# Reading the interface between a minibinder and an Acidilobus TNase-like protein

The binder covered a mostly helical surface on a TNase-like domain-containing protein from Acidilobus. Aliphatic and aromatic side chains ran along this surface, next to a cluster of arginines and glutamates and a loop near the target's N-terminus.

Target sequence: MKKDREDSPEPPRGVIEVEGLAMNGLLKSFSVEDCGKPKGYQRIVAETIDGRVIKTGCLEPDAARREVMVMNLYLRQWSKFIVRQDSGR

Starting binder, 91 residues: QKVALNVKTAKRLLKKINKMIKKEKPGSFPHRAGKFMKVIAKKFLKLSAEGPLSKEDVLEFQNVLKILIDLFAEKRPKEGKELMKELFKNN

This is the structural model for those sequences.
């Protein structure tokens, strides 16, 4: 098991993908679920607008909380006003 | 909530953010958060150059930047504090 360094330079599988999908307006929703092990670790479960489900690798609790906040920014505010305007070039 | 963000502040933020994230590995949370802050600041500058933004739009950009800086500060407290000071310099 790879332990996170202070900066967590390599996020778990799928994290960058779901962020990219959210940023481009391609996610319908996401939720958080417990991984079971390691204790307290969580993952993002994202649903794309075309019905695909993506589960990320497990994040330590603080990283999961940060990821949830980032994902909320992408889905609600950024995709509404800023990211979609840029991506439409 | 009071407007603090303006063109000068956004440009200063971009300069500081660029320097700070050059030291971060791509994919790390500080790097991803910093890159997102840059996207927000650049969009603000682009739209501001096209014409005056409403107070509501400026506050939306400001709020997103504040949230990102707070998240960045969890991993980079000194740098995050510096960015927060820069964002609210005019208040």
């Amino acid at each position: 098991m790879k332990k996170d360094r202070e900066d967590s330079p390599e996020p778990p599988r799928g994290v960058i993908e779901v962020e990219g999908l959210a940023m481009n307006g391609l996610l319908k929703s996401f939720s958080v679920e417990d991984c079971g092990k390691p204790k307290g670790y969580q993952r993002i479960v994202a649903e794309t607008i075309d019905g695909r489900v993506i589960k990320t690798g497990c994040l330590e609790p603080d990283a999961a909380r940060r990821e949830v906040m980032v994902m909320n920014l992408y889905l609600r505010q950024w995709s509404k006003f800023i990211v979609r305007q840029d991506s439409g070039r | 909530q009071k407007v603090a963000l303006n063109v000068k502040t956004a440009k200063r933020l971009l300069k500081k953010i660029n320097k700070m994230i050059k030291k971060e590995k791509p994919g790390s949370f500080p790097h991803r958060a910093g890159k997102f802050m840059k996207v927000i600041a650049k969009k603000f500058l682009k739209l501001s150059a096209e014409g005056p933004l409403s107070k509501e739009d400026v506050l939306e950009f400001q709020n997103v930047l504040k949230i990102l800086i707070d998240l960045f500060a969890e991993k980079r407290p000194k740098e995050g504090k510096e960015l927060m000071k820069e964002l609210f310099k005019n208040n």

All structures were modelled, and each edit's effect on binding was computed rather than measured. The binder faced the target with its second and third helices and the nearby loops. Each candidate carried one edit to the binder and was compared with the parent, meaning the best design up to that point.

## 1. p.Leu71Lys

With p.Leu71Lys, the modelled complex seemed far more loosely bound. In the parent, Leu71 on the binder's third helix rested against target Arg66 and Met69, whereas the candidate could not be placed reliably on the target. A likely reason was that lysine put a positive charge beside an arginine while giving up hydrophobic packing. Leucine stayed.

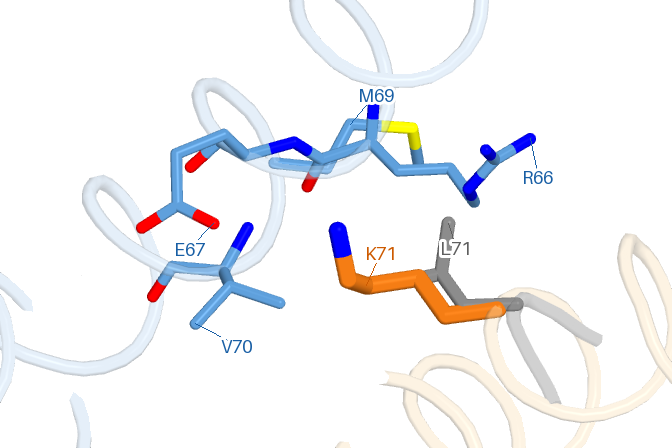
Binder p.Leu71Lys laid onto the parent's pose, with the old side chain gray, the new one orange, and target residues including Arg66 and Met69 blue. Here and below, any dashes link polar atoms that lie close in one sampled model; the text goes by what most predictions agree on, which may be fewer bonds.

## 2. p.Phe29Glu

When p.Phe29Glu was made, the binder was predicted to bind about equally well. Phe29, on its second helix, had lain against target Arg66 and Val70, and glutamate replaced that packing with a salt bridge to Arg66. Elsewhere, binder Glu24 paired with target Arg5, binder Lys23 came near that same positive charge, and binder Lys25 left target Pro9. The new charge pairs may have offset the lost packing, but the edit was not carried forward.

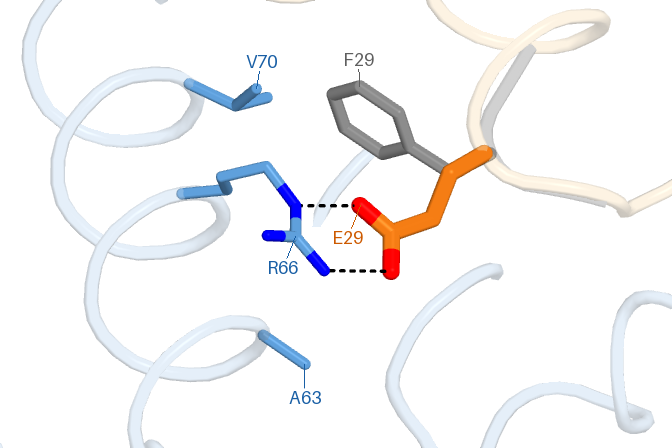
Binder p.Phe29Glu beside target Ala63, Arg66 and Val70.

## 3. p.Arg32His

After the binder underwent p.Arg32His, its complex was expected to form less readily. Arg32 on the second helix had made salt bridges to target Glu19 and Glu67. Histidine touched and hydrogen-bonded to Glu19 but made neither bridge, and binder Lys25 lost contact with target Pro9. A shorter, mostly neutral side chain probably served this acidic patch less well, so arginine was kept.

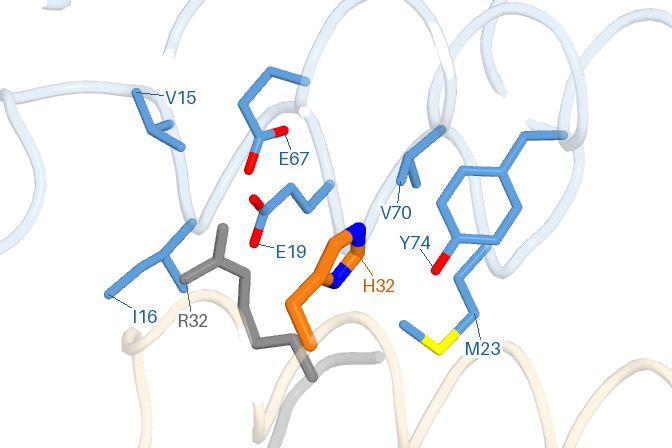
Binder p.Arg32His among target residues including Ile16, Glu19 and Glu67.

## 4. p.Phe29Tyr

Given p.Phe29Tyr, the candidate was expected to roughly equal the parent in binding. Tyrosine still lay against target Arg66, although the contact with target Val70 was gone. Aromatic rings can interact favorably with arginine's flat, charged end, which may have mattered more here than reaching the valine. The parent was unchanged.

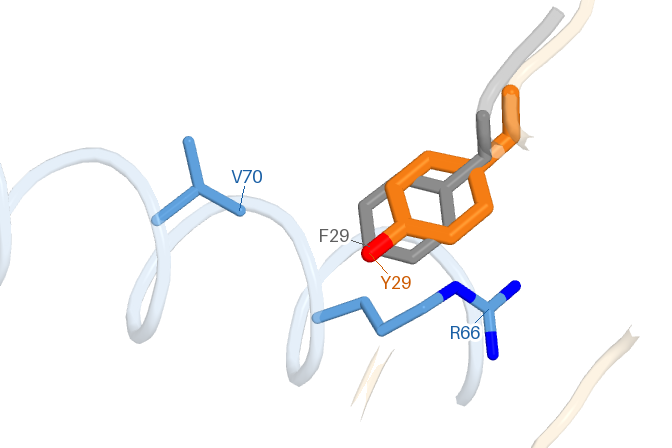
Binder p.Phe29Tyr with target Arg66 and Val70.

## 5. p.Lys25Phe

The p.Lys25Phe candidate's predicted affinity sank far below the parent's. Lys25, in the loop before the binder's second helix, had leaned on target Pro9. No trustworthy arrangement emerged for the candidate, so there were no new contacts to explain the drop. Losing the proline contact alone seemed insufficient, since candidate 2 had tolerated that. Lysine was retained.

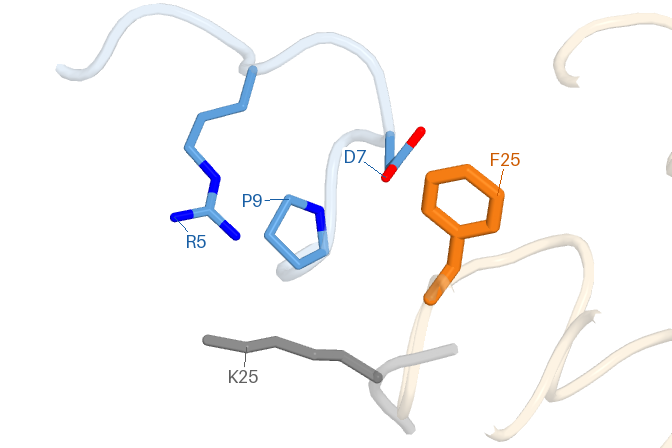
Binder p.Lys25Phe superimposed on the parent's pose, near target Arg5, Asp7 and Pro9.

## 6. p.Phe29Gln

With p.Phe29Gln, the computed complex looked much more loosely bound. Glutamine touched and hydrogen-bonded to target Arg66 but missed Val70, and the binder shifted. Binder Glu74 lost its salt bridge to target Arg65, and binder Lys25 came off target Pro9. A neutral amide apparently could not offer Arg66 what a ring or a negative charge had. The edit was dropped.

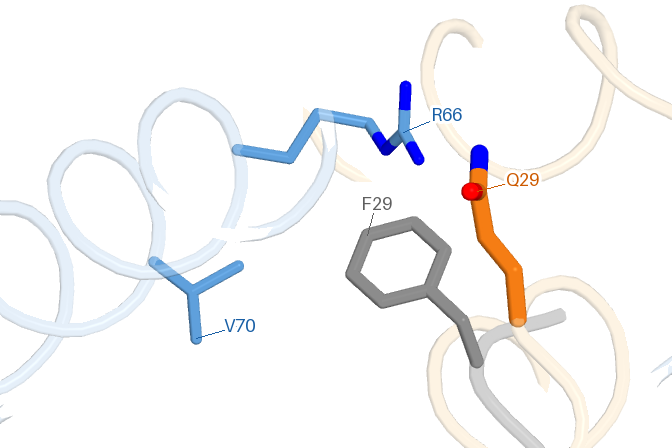
Binder p.Phe29Gln next to target Arg66 and Val70.

## 7. p.Arg32Asn

Once p.Arg32Asn was made, the binder was predicted to bind far worse. Asparagine only grazed target Ile16 and Glu19, and the salt bridges to target Glu19 and Glu67 disappeared. The binder's loop contacts changed as in candidate 2, and binder Phe61 met target Trp78, without making up the loss. Together with the histidine result, this suggested that the position needed reach and positive charge. Arginine remained.

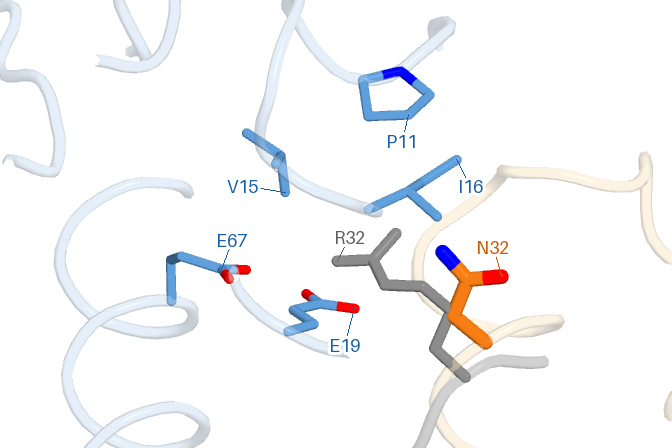
Binder p.Arg32Asn with target residues including Ile16, Glu19 and Glu67.

## 8. p.Lys75Leu

After p.Lys75Leu, the complex was expected to form more readily. Lys75, at the end of the binder's third helix, had hydrogen-bonded to the backbone of target Glu6 and touched target Asp7 and Arg66, holding its charge close to the arginine's. Leucine kept only the packing against Arg66, so relief of repulsion plausibly outweighed the lost contacts. Binder Lys23 and Arg76 also settled against target Arg5, despite their like charges, while binder Lys25 left target Pro9. This candidate became the parent.

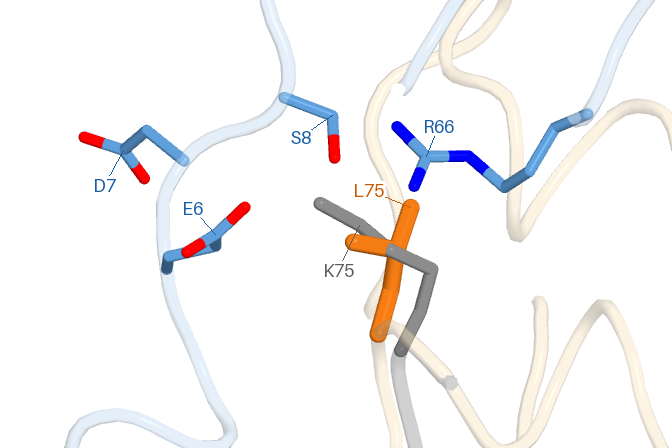
Binder p.Lys75Leu beside target Glu6, Asp7, Ser8 and Arg66.

## 9. p.Arg76Lys

Given p.Arg76Lys, the candidate was predicted to roughly match the parent in binding. Arg76, in the loop after the binder's third helix, had touched target Arg5 and hydrogen-bonded to the backbone of target Glu6. Lysine made no lasting contact, and binder Lys23 also came away from Arg5. Those interactions may have been worth little because they brought positive charges together. The edit was not kept.

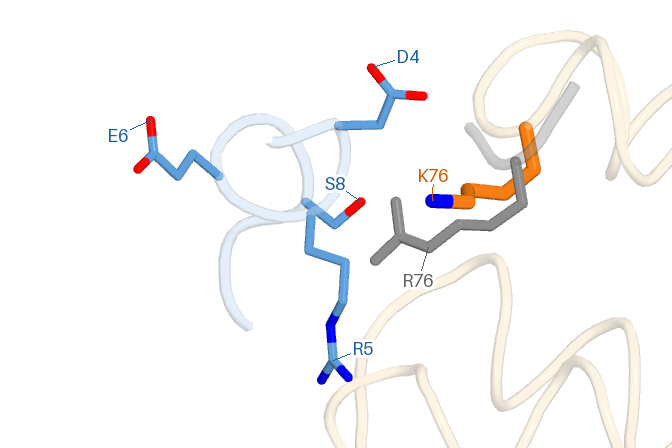
Binder p.Arg76Lys near target Asp4, Arg5, Glu6 and Ser8.

## 10. p.Pro26Arg

The p.Pro26Arg candidate's computed affinity stayed about level with the parent's. At this binder loop position, both proline and arginine merely brushed target Glu10. An opposite charge nearby was not enough to produce a salt bridge, and proline stayed.

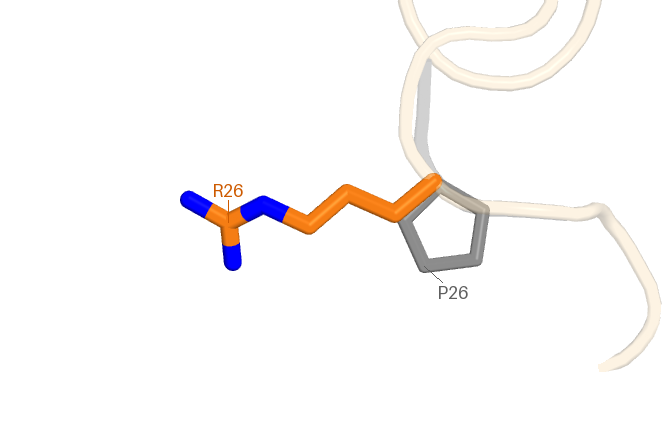
Binder p.Pro26Arg, with no target residue near enough to be drawn.

## 11. p.Phe36His

With p.Phe36His, the modelled complex seemed more tightly bound. Phe36 on the binder's second helix had rested against target Tyr74 and Trp78. Histidine gave up the tryptophan, but hydrogen-bonded to target Glu19 and Tyr74 and packed against both, as well as target Val70. Its polar ring probably suited a spot where a carboxylate and a hydroxyl bordered hydrophobic surface. Binder Lys23 lost its contact with target Arg5. The edit was carried forward alongside p.Lys75Leu.

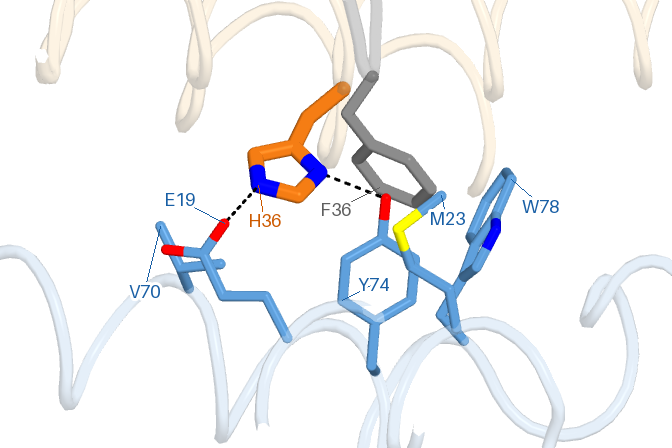
Binder p.Phe36His among target Glu19, Met23, Val70, Tyr74 and Trp78.

## 12. p.Phe29Leu

When p.Phe29Leu was made, the binder was predicted to bind much worse. Leucine touched target Arg66 but not Val70, and binder His36 lost both its hydrogen bond to target Glu19 and its own contact with Val70. Hydrophobicity alone thus seemed inadequate: like glutamine, leucine offered the arginine neither an aromatic face nor an opposite charge. Phenylalanine was kept.

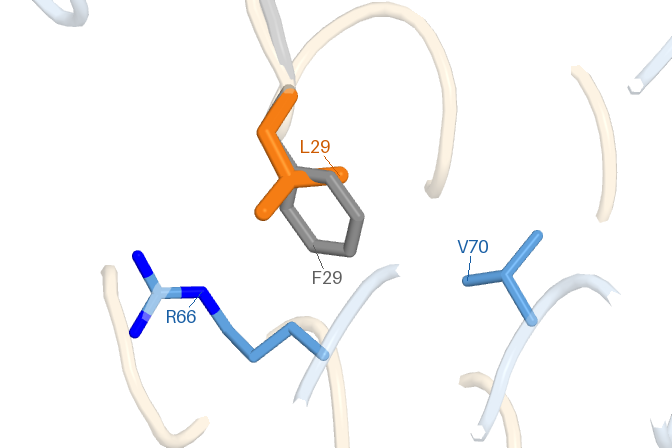
Binder p.Phe29Leu beside target Arg66 and Val70.

## 13. p.Ser28His

After the binder underwent p.Ser28His, its complex was expected to form about as readily. In the parent, Ser28, just before the second helix, only skimmed target Ser8, Pro9 and Pro11. Histidine hydrogen-bonded to the target backbone at Ser8 and Pro9 and to the side chains of Ser8 and Glu10. These bonds may have done little more than replace ones to water, though the contacts alone did not explain the result. Serine remained.

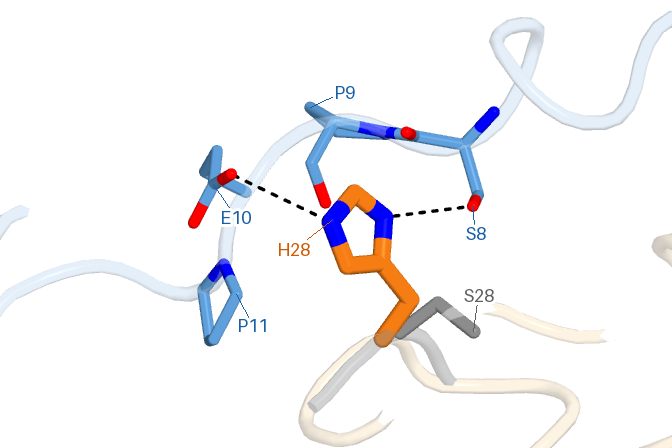
Binder p.Ser28His with target Ser8, Pro9, Glu10 and Pro11.

## 14. p.Ser28Thr

Given p.Ser28Thr, the candidate was expected to bind about as well as the parent. Threonine kept a hydroxyl, added a methyl group and sat against target Ser8, where serine had made only glancing contact. Closer contact with this stretch of target loop again seemed to add little, and the edit was set aside.

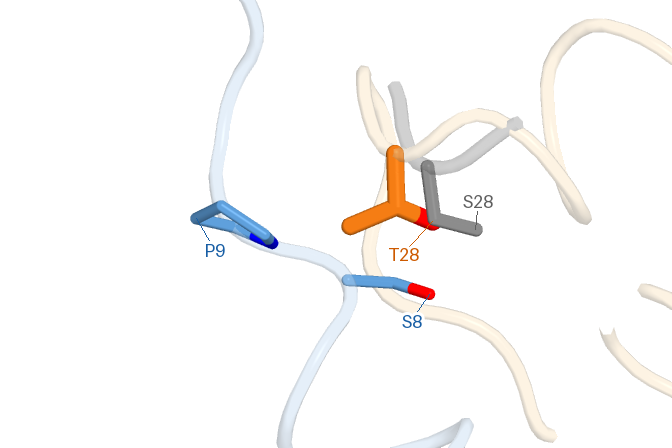
Binder p.Ser28Thr near target Ser8 and Pro9.

## 15. p.Leu68Met

The p.Leu68Met candidate's predicted affinity remained close to the parent's. Leu68 on the binder's third helix had touched target Leu73, and methionine reached target Val70 as well. The cost of ordering a more flexible side chain may have cancelled the extra packing. The parent kept its leucine.

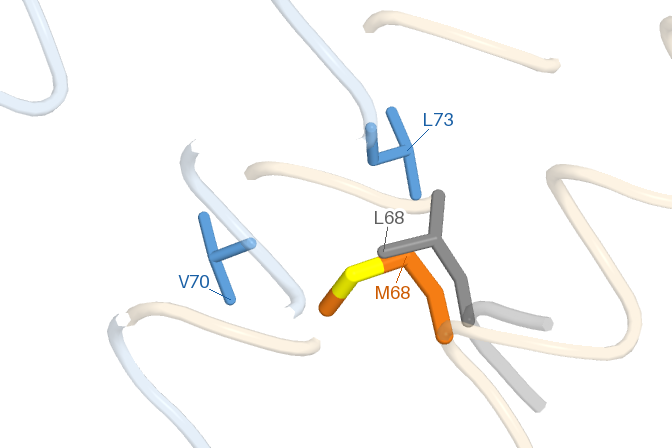
Binder p.Leu68Met next to target Val70 and Leu73.

## 16. p.Val64Met

With p.Val64Met, the computed complex appeared more tightly bound. Val64 on the binder's third helix had reached only target Leu73, whereas methionine extended across Leu73, Gln77, Trp78 and Phe81. Binder Asn63 also gained a hydrogen bond to target Gln77. The longer side chain probably filled space beside the aromatic rings that valine had left open. This edit joined the parent.

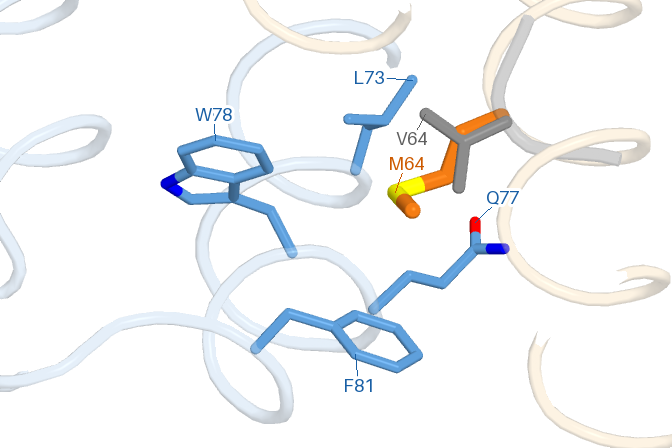
Binder p.Val64Met among target Leu73, Gln77, Trp78 and Phe81.

## 17. p.Phe61Val

Once p.Phe61Val was made, the binder was predicted to bind about equally well. Both side chains at this third-helix position touched target Phe81, and binder Glu60 picked up a contact with target Lys80. A smaller hydrophobic residue apparently sufficed, but the edit was not adopted.

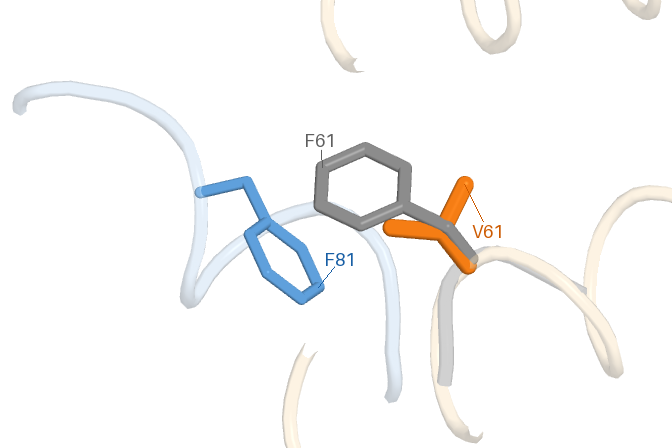
Binder p.Phe61Val beside target Phe81.

## The resulting design and what the target wanted

The best design was candidate 16, which combined p.Phe36His, p.Val64Met and p.Lys75Leu. It was predicted to bind far better than the starting binder, and its interface was modelled with confidence.

Final sequence: QKVALNVKTAKRLLKKINKMIKKEKPGSFPHRAGKHMKVIAKKFLKLSAEGPLSKEDVLEFQNMLKILIDLFAELRPKEGKELMKELFKNN

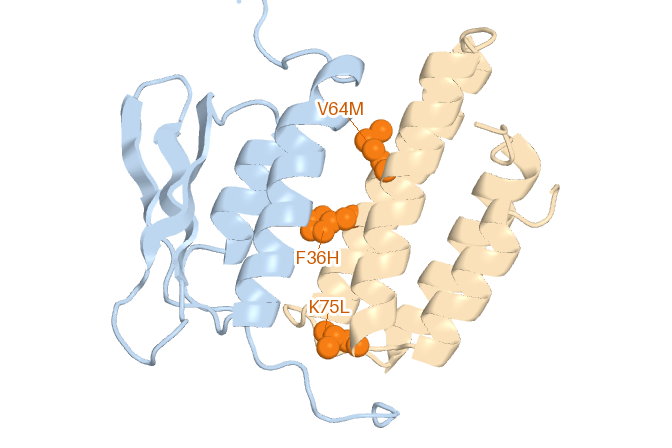
The whole final complex, with the target pale blue, the binder pale orange and the side chains that differ from the start as orange spheres.

Along the binder's third helix, the predictions favored hydrophobic side chains: a long methionine at position 64 reaching target Trp78 and Phe81, leucine or methionine at 68 against target Leu73, and leucines at 71 and 75 beside target Arg66. Binder Glu74 supplied salt bridges to target Arg65 and Arg66, although it was never edited.

On the second helix, they favored arginine at 32 to span target Glu19 and Glu67, and histidine at 36 to hydrogen-bond to target Glu19 and Tyr74. Binder position 29 seemed to need an aromatic ring or a negative charge facing target Arg66. Binder positions 26, 28, 61 and 76 tolerated the edits tried, with no clear benefit.

The predictions argued against lysine at binder positions 71 or 75, shorter neutral residues at 32, glutamine or leucine at 29, and phenylalanine at 25. Overall, they favored matching the charge and shape of the target's helices over adding contacts to its N-terminal loop.